# Substitutions in a minibinder against a plant RRM domain

The starting design is a 67-residue minibinder that lays two helices across a largely helical face of an RRM domain-containing protein from Pentapetalae. Nothing here is measured: the structures are predicted, and each effect comes from comparing how the modelled interfaces score.

Target sequence: MTNSSVYVGNLHEGVNNRVLYDILIQAGYVIDLYIPYDMETNKHKGFAFVKYETKEIADYAVKLFSDIVILYEKTLKFAISRPMTTPNIPSRPSSNRRVYGK

Starting binder: QAKFDFSDPIDRRFEEFLRRNNRALRKAFIELERSGSPEAKRTFDRLREEFKQALQEFLEEYLRRAQ

The predicted pose of the binder on its target:
């Protein structure tokens, strides 16, 4: 099994899922994008994980985006991460909780 | 909680523009990985710089509208 996941860090609180997705797809097709949120404040925690279709795409994404993606004067960080998944969610064994409602 | 939407919301014009640029970049990356040549590296670095500039312009406009 190859690692096709990428850590994305240094996210200003104003960065939303939409703009992040629009950036990430420039490297390849995004299988999954997980941005941990604090449910009480409704704000993300400053980082995300994206799963690309292949390890080759993930490697390309890191090389392409590193040090050049700037949002709100913060430069985003990109690195190959451990294989996916849903982060450890103690109360739900579900693999994700994506809700499409726009 | 319905805070995230994976639907494909990208404007067609933006998608087409970036996909054309990304195709050349992707080919340059593959060639660099295959050959490791200084020429391949210069090509990739040049195209990446152009991508950086285009991305910055898009993000500035995108964020301006989101404010």
């Amino acid at each position: 099994m190859t690692n096709s996941s990428v850590y994305v860090g240094n996210l200003h609180e104003g960065v939303n899922n939409r703009v992040l997705y629009d950036i990430l797809i420039q490297a390849g097709y995004v299988i999954d994008l997980y941005i941990p949120y604090d449910m009480e404040t409704n704000k993300h925690k400053g980082f995300a994980f994206v799963k690309y279709e292949t390890k080759e795409i993930a490697d390309y994404a890191v090389k392409l985006f590193s040090d050049i993606v700037i949002l709100y004067e913060k430069t985003l960080k990109f690195a190959i991460s451990r294989p996916m998944t849903t982060p450890n969610i103690p109360s739900r064994p579900s693999s994700n909780r994506r809700v499409y409602g726009k | 909680q319905a805070k995230f939407d994976f639907s494909d919301p990208i404007d067609r014009r933006f998608e087409e523009f970036l996909r054309r640029n990304n195709r050349a970049l992707r080919k340059a990356f593959i060639e660099l990985e295959r050959s490791g040549s200084p020429e391949a590296k210069r090509t990739f670095d040049r195209l990446r710089e152009e991508f950086k500039q285009a991305l910055q312009e898009f993000l500035e406009e995108y964020l301006r509208r989101a404010q």

Binder helix 1 runs from Phe4 and Phe6, against target Asn17 and Tyr21, past target Gln26 to Arg26 and Phe29, which lie on target Tyr60. On helix 2, binder Arg48 hydrogen-bonds to the backbone of target Lys63, Leu64 and Ser66, while binder Phe51 sits among target Gln26, Leu64, Phe65 and Ile68. The end of that helix covers target Val19, Ile23, Leu71 and Tyr72.

All substitutions are in the binder. Each variant is built on and compared with the current lead, initially this starting design.

## Phe4Ile, Phe6Tyr, Phe14Met and Phe51Ile

This variant scores far below the starting design. Binder Ile4 trades target Asn17 for Arg18, Tyr6 stays on target Tyr21, and Met14 settles against target Ile23 and Gln26. Ile51, however, only grazes target Leu64, where the phenylalanine ring filled a largely hydrophobic pocket. That vacancy is a plausible cause, although the pose also shifts.

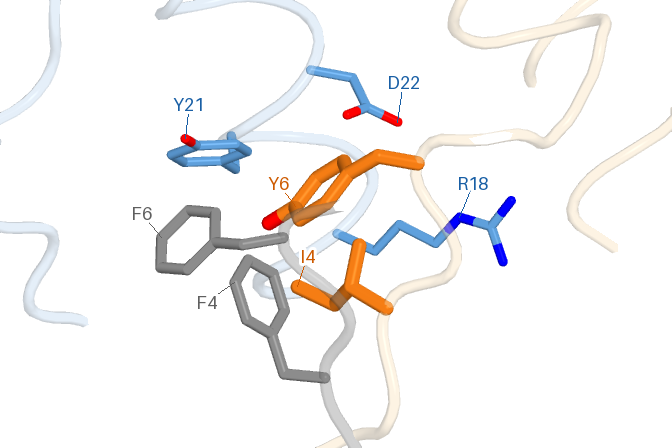
Phe6Tyr and Phe4Ile near target Arg18, Tyr21 and Asp22, with the old binder overlaid on the new pose (old side chains gray, new ones orange, target residues blue). In every panel, a dashed line is a polar contact in that particular model; some don't hold up in repeat predictions, and the text doesn't count them.

## Phe4Trp, Arg26Met, Phe29Arg and Leu59Phe

Predicted binding is greatly reduced. The model cannot place this binder reliably, so there are no new contacts to interpret. The replaced residues touched target Asn17, Tyr60, Lys63, Ile23 and Leu71, so the disruption could lie at either end of the interface.

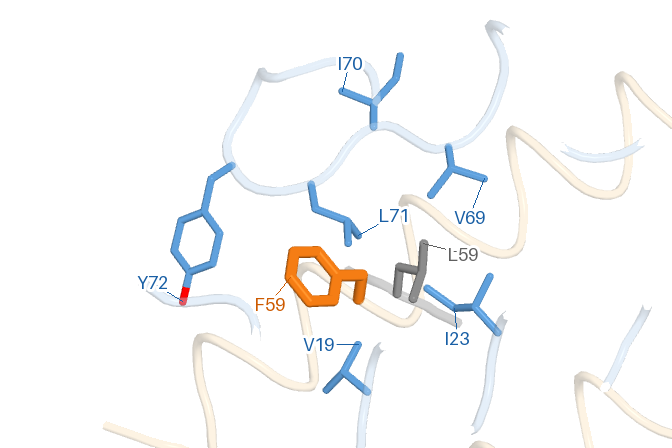
Leu59Phe beside target Val19, Ile23 and Val69 through Tyr72.

## Leu18Val, Leu25Asp and Leu63Asp

Together these are predicted to be strongly deleterious. Binder Val18 still meets target Gln26, but Asp25 gives up target Leu64, and Asp63 gives up target Leu71 and Tyr72. Burying a short, charged side chain against nonpolar surface is costly, which probably explains why neither aspartate holds a contact.

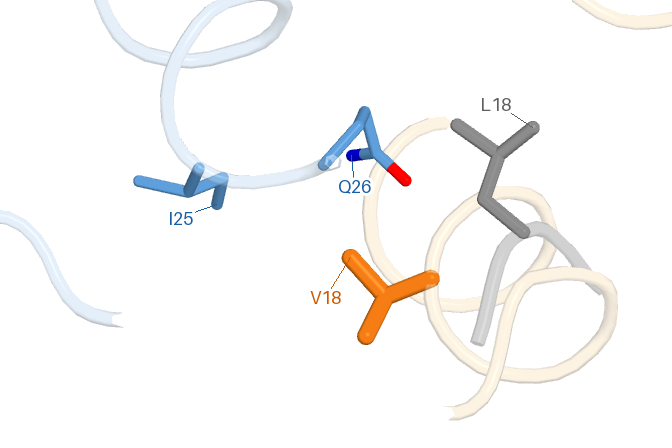
Leu18Val next to target Ile25 and Gln26.

## Lys3Arg, Phe6Tyr, Phe14Met and Leu55Asn

By the model, this variant is less likely to bind. Binder Tyr6 adds a hydrogen bond to the backbone of target Val30, while Arg3 and Met14 only brush the target. Asn55 exchanges faint contact with target Ile23 and Val69 for a hydrogen bond to Gln26, and binder Leu63 loses target Tyr72. The new polar bonds may not repay the lost nonpolar contact.

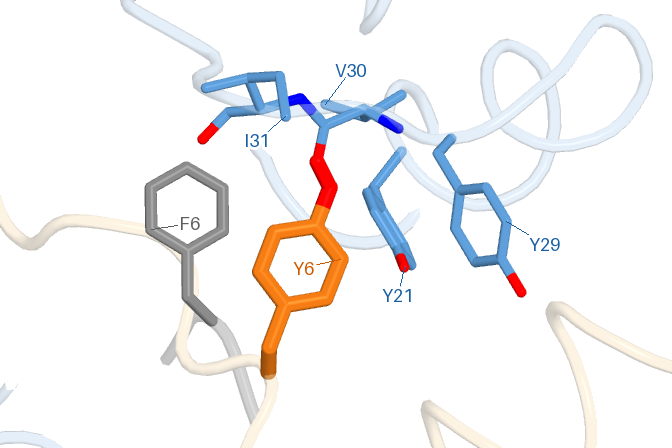
Phe6Tyr with target Tyr21, Tyr29, Val30 and Ile31, the old binder superimposed on the new pose.

## Phe6Leu, Leu18Met and Phe51Asn

The result scores far below the starting design, which remains the current lead. Binder Leu6 loses target Tyr21, while Met18 keeps target Gln26. Asn51 hydrogen-bonds to that glutamine but abandons target Leu64, Phe65 and Ile68, and the pose shifts. A small amide seems a poor replacement for the ring in this pocket.

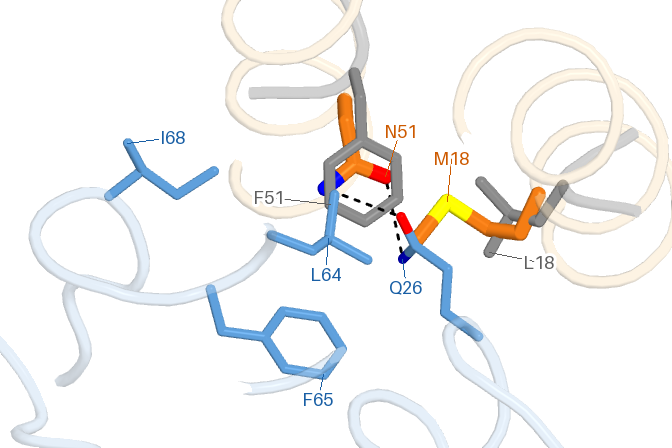
Phe51Asn and Leu18Met with target Gln26, Leu64, Phe65 and Ile68.

## Ser7Leu, Leu18Phe and Ile30Arg

Predicted binding is improved, and this variant becomes the current lead. Binder Ile30 had no stable partner, whereas the longer, positive Arg30 forms a salt bridge with target Glu56. Phe18 offers a broader surface to target Gln26, and Leu7 lightly touches target Arg18. The salt bridge is an attractive explanation, but three substitutions and a shifted pose prevent assigning credit.

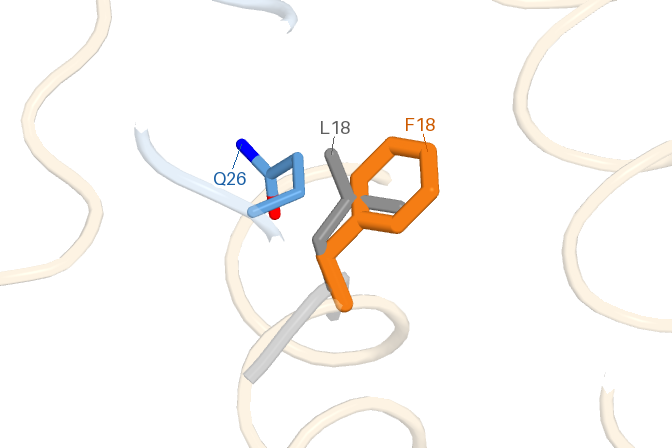
Leu18Phe beside target Gln26.

## Arg26Lys and Leu55Phe

This pair scores below the current lead. Binder Lys26 keeps target Tyr60 and bonds to the backbone of target Ala27, while Phe55 turns a marginal contact into packing against target Ile23, Phe65 and Val69. Nearby, binder Arg48, Phe51 and Phe58 lose target Ile68, Gln26 and Asp22, respectively. The added ring may crowd its neighbours.

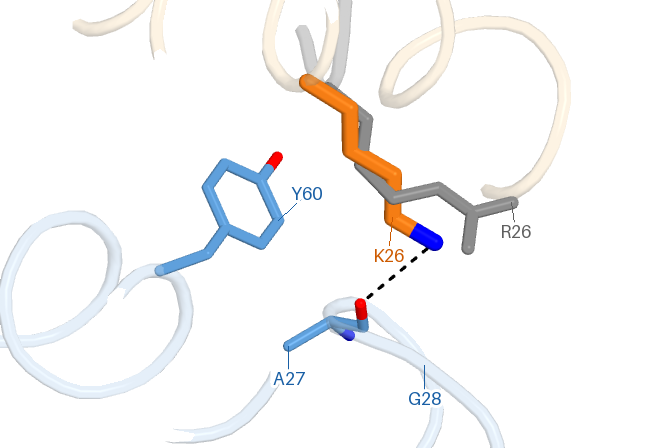
Arg26Lys near target Ala27, Gly28 and Tyr60.

## Phe29Tyr and Tyr62Trp

These substitutions are predicted to be roughly neutral and are not carried forward. Binder Tyr29 retains target Tyr60 and Lys63 but loses Asp59. Trp62 gives up target Arg18 and a backbone hydrogen bond to target Val19 while reaching target Leu71 and Tyr72. Gains and losses may simply cancel.

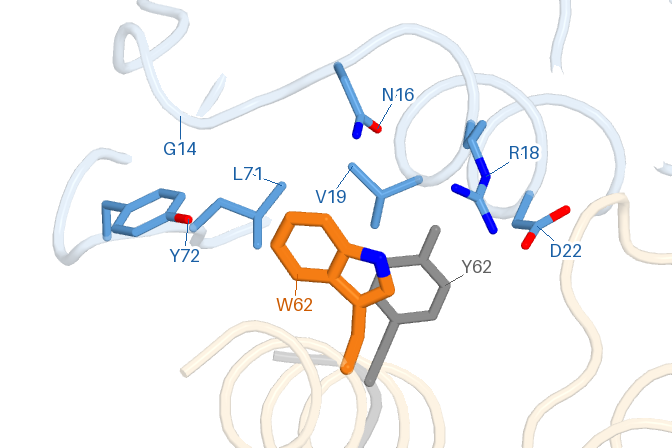
Tyr62Trp among target Arg18, Val19, Asp22, Leu71 and Tyr72.

## Asn22His, Arg26Leu, Lys52Ala and Leu59Ile

The variant scores above the current lead, so all four substitutions are kept. Binder Asn22 hydrogen-bonded to target Gln26, whereas His22 bonds to the backbone of target Ala27. Leu26 keeps target Tyr60 and adds Ile57, suggesting that a nonpolar side chain suits this patch. Ala52 still touches target Ile68, and Ile59 still touches target Ile23 and Leu71. The new contacts lie on helix 1, though no single substitution is isolated.

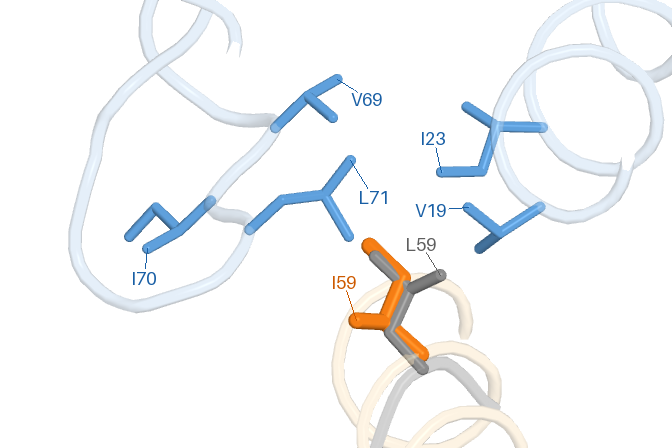
Leu59Ile with target Val19, Ile23, Val69, Ile70 and Leu71.

## Phe4Met, Phe18Asp, Phe44Met and Phe51Leu

Here predicted binding is sharply reduced. Binder position 4 had little contact to lose, and Met44 preserves contact with target Tyr60 and Lys63. Asp18, though, scarcely reaches target Gln26, and Leu51 holds target Leu64 and Ile68 but loses Gln26 and Phe65. As with isoleucine earlier, hydrophobicity alone appears insufficient at position 51.

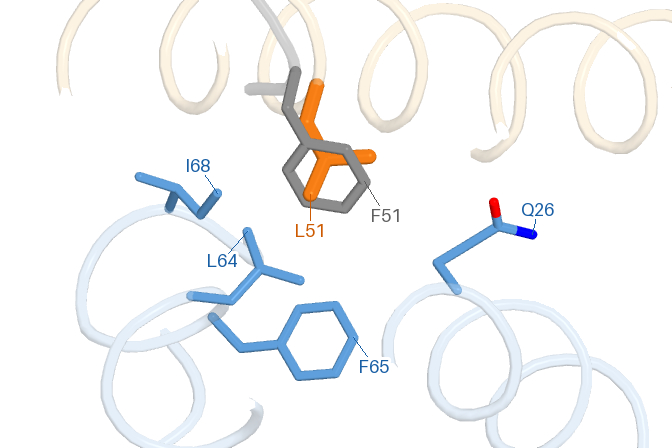
Phe51Leu amid target Gln26, Leu64, Phe65 and Ile68.

## Leu32Phe, Phe44Leu and Phe58Thr

The model finds this combination much less likely to bind. Binder Phe32 loses the leucine's light touch on target Lys63, Leu44 no longer reaches target Tyr60, and Thr58 leaves target Asp22. Binder His22 and Tyr62 also lose their hydrogen bonds to the target backbone, so the two removed rings may help seat the helices.

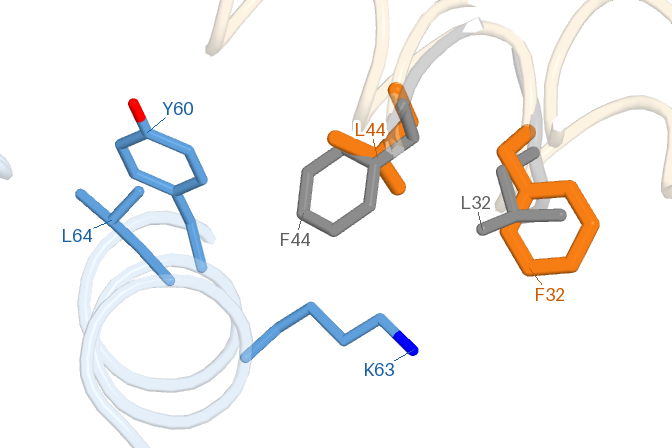
Phe44Leu and Leu32Phe near target Tyr60, Lys63 and Leu64.

## Phe18Leu and Leu26Tyr

The pair is predicted to be deleterious. Binder Leu18 still contacts target Gln26, while Tyr26 keeps target Tyr60 but loses Ile57. The hydrogen bond from binder His22 and the salt bridge from binder Arg30 both disappear. Tyrosine may be too bulky between those helical neighbours, although the reversion at position 18 could contribute.

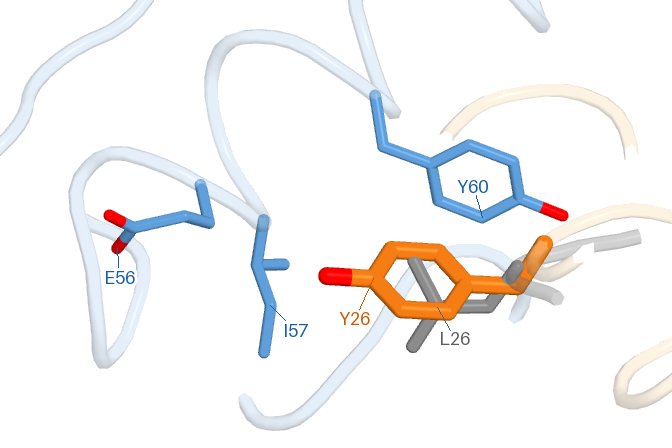
Leu26Tyr beside target Glu56, Ile57 and Tyr60.

## Leu25Gln, Arg30Trp, Phe58Tyr and Leu63Glu

This set scores far below the current lead. Binder Gln25 loses target Tyr60 and Leu64, and Trp30 spreads over the target helix but cannot form the salt bridge to target Glu56. Tyr58 and Glu63 gain hydrogen bonds to target Asp22 and the backbone of target Tyr72, respectively, while the pose shifts and binder His22 and Tyr62 lose theirs. The added contacts apparently cannot replace those given up.

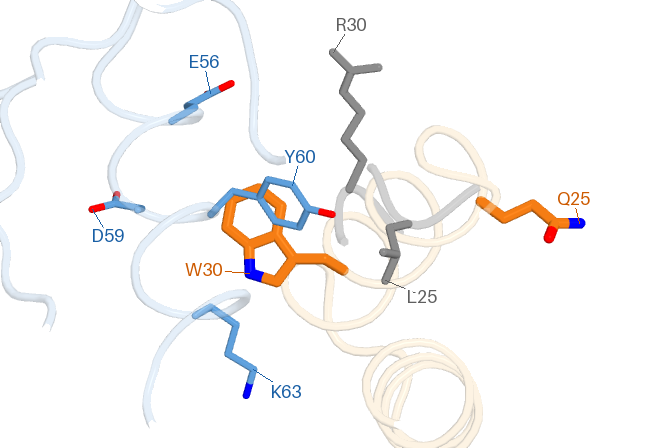
Arg30Trp and Leu25Gln with target Glu56, Asp59, Tyr60 and Lys63, the old binder overlaid on the new pose.

## Asn21Ala and Tyr62Leu

Together these are predicted to be beneficial, and both join the current lead. Binder position 21 has no persistent target contact before or after. Leu62 keeps target Asp22 but loses the tyrosine's packing and hydrogen bond with target Val19, which binder Leu63 now touches. The contacts do not clearly explain the gain. Both new residues favor helices, which might help.

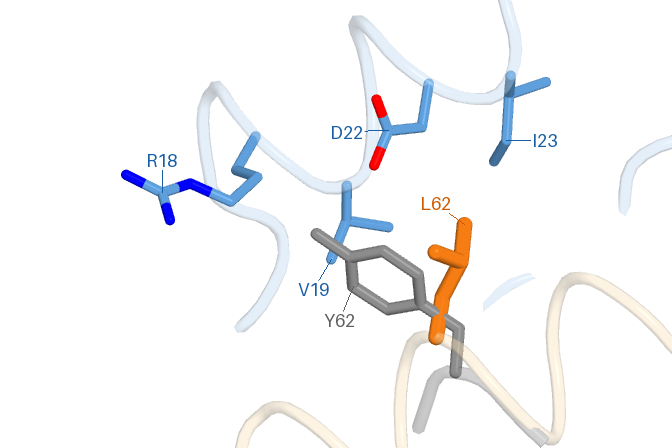
Tyr62Leu near target Arg18, Val19, Asp22 and Ile23.

## Phe29Gln, Arg48Asn, Phe51Lys and Ala52Ile

Predicted binding is reduced by a wide margin. No reliable pose emerges, so any explanation rests on the old contacts. The variant removes a ring from target Tyr60, shortens the side chain that bonded to the target backbone, enlarges the one against target Ile68, and puts a charge where binder Phe51 filled the pocket.

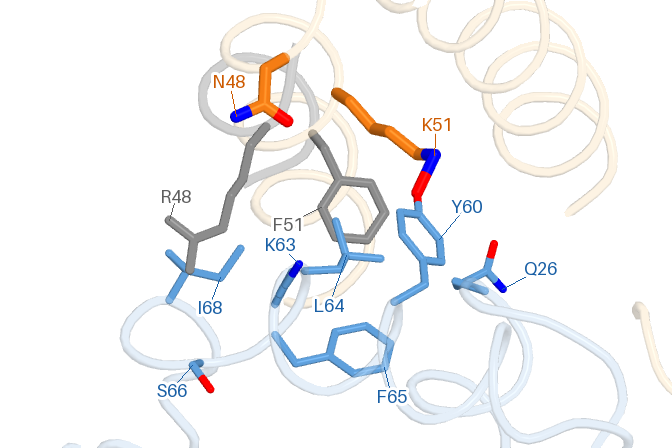
Phe51Lys and Arg48Asn with target Gln26, Tyr60, Lys63 through Ser66, and Ile68.

## Phe44Gln and Arg48His

This variant is far less likely to bind, by the model, and is dropped. Binder Gln44 loses target Tyr60 and Lys63. His48 keeps the backbone hydrogen bond to target Leu64 but not those to Lys63 and Ser66, presumably because it lacks arginine's reach and spread of donors. Helix 1 also loses some packing.

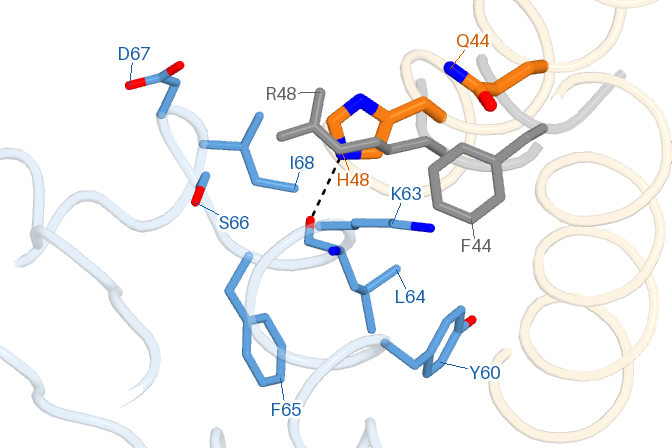
Arg48His and Phe44Gln beside target Tyr60 and Lys63 through Ile68.

## The final design and what this target favors

The best design carries Ser7Leu, Leu18Phe, Asn21Ala, Asn22His, Arg26Leu, Ile30Arg, Lys52Ala, Leu59Ile and Tyr62Leu. It scores far above the start, and its interface is predicted with confidence.

Final binder: QAKFDFLDPIDRRFEEFFRRAHRALLKAFRELERSGSPEAKRTFDRLREEFAQALQEFIEELLRRAQ

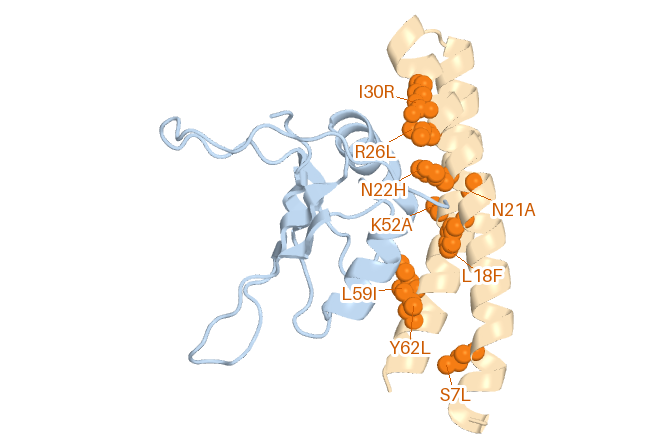
The final complex, with the target pale blue, the binder pale orange and side chains that differ from the start as orange spheres.

Because the substitutions come in groups, preferences at single positions are inferences. The predictions favor a core of binder Phe51, in the pocket formed by target Gln26, Leu64, Phe65 and Ile68, and binder Arg48, bonded to the adjacent backbone. Around target Tyr60 they favor nonpolar cover from binder Leu25, Leu26, Phe29 and Phe44.

Beyond this core, the favored binder has Phe18 on target Gln26, His22 bonded to the backbone of target Ala27, and a positive Arg30 opposite target Glu56. Its hydrophobic Phe58, Ile59, Leu62 and Leu63 cover target Val19, Asp22, Ile23, Leu71 and Tyr72.

The predictions disfavor variants that remove the rings at binder positions 44 and 51, shorten Arg48, or put polar or acidic side chains at 25 and 63. They also argue against giving up established nonpolar packing for an extra hydrogen bond.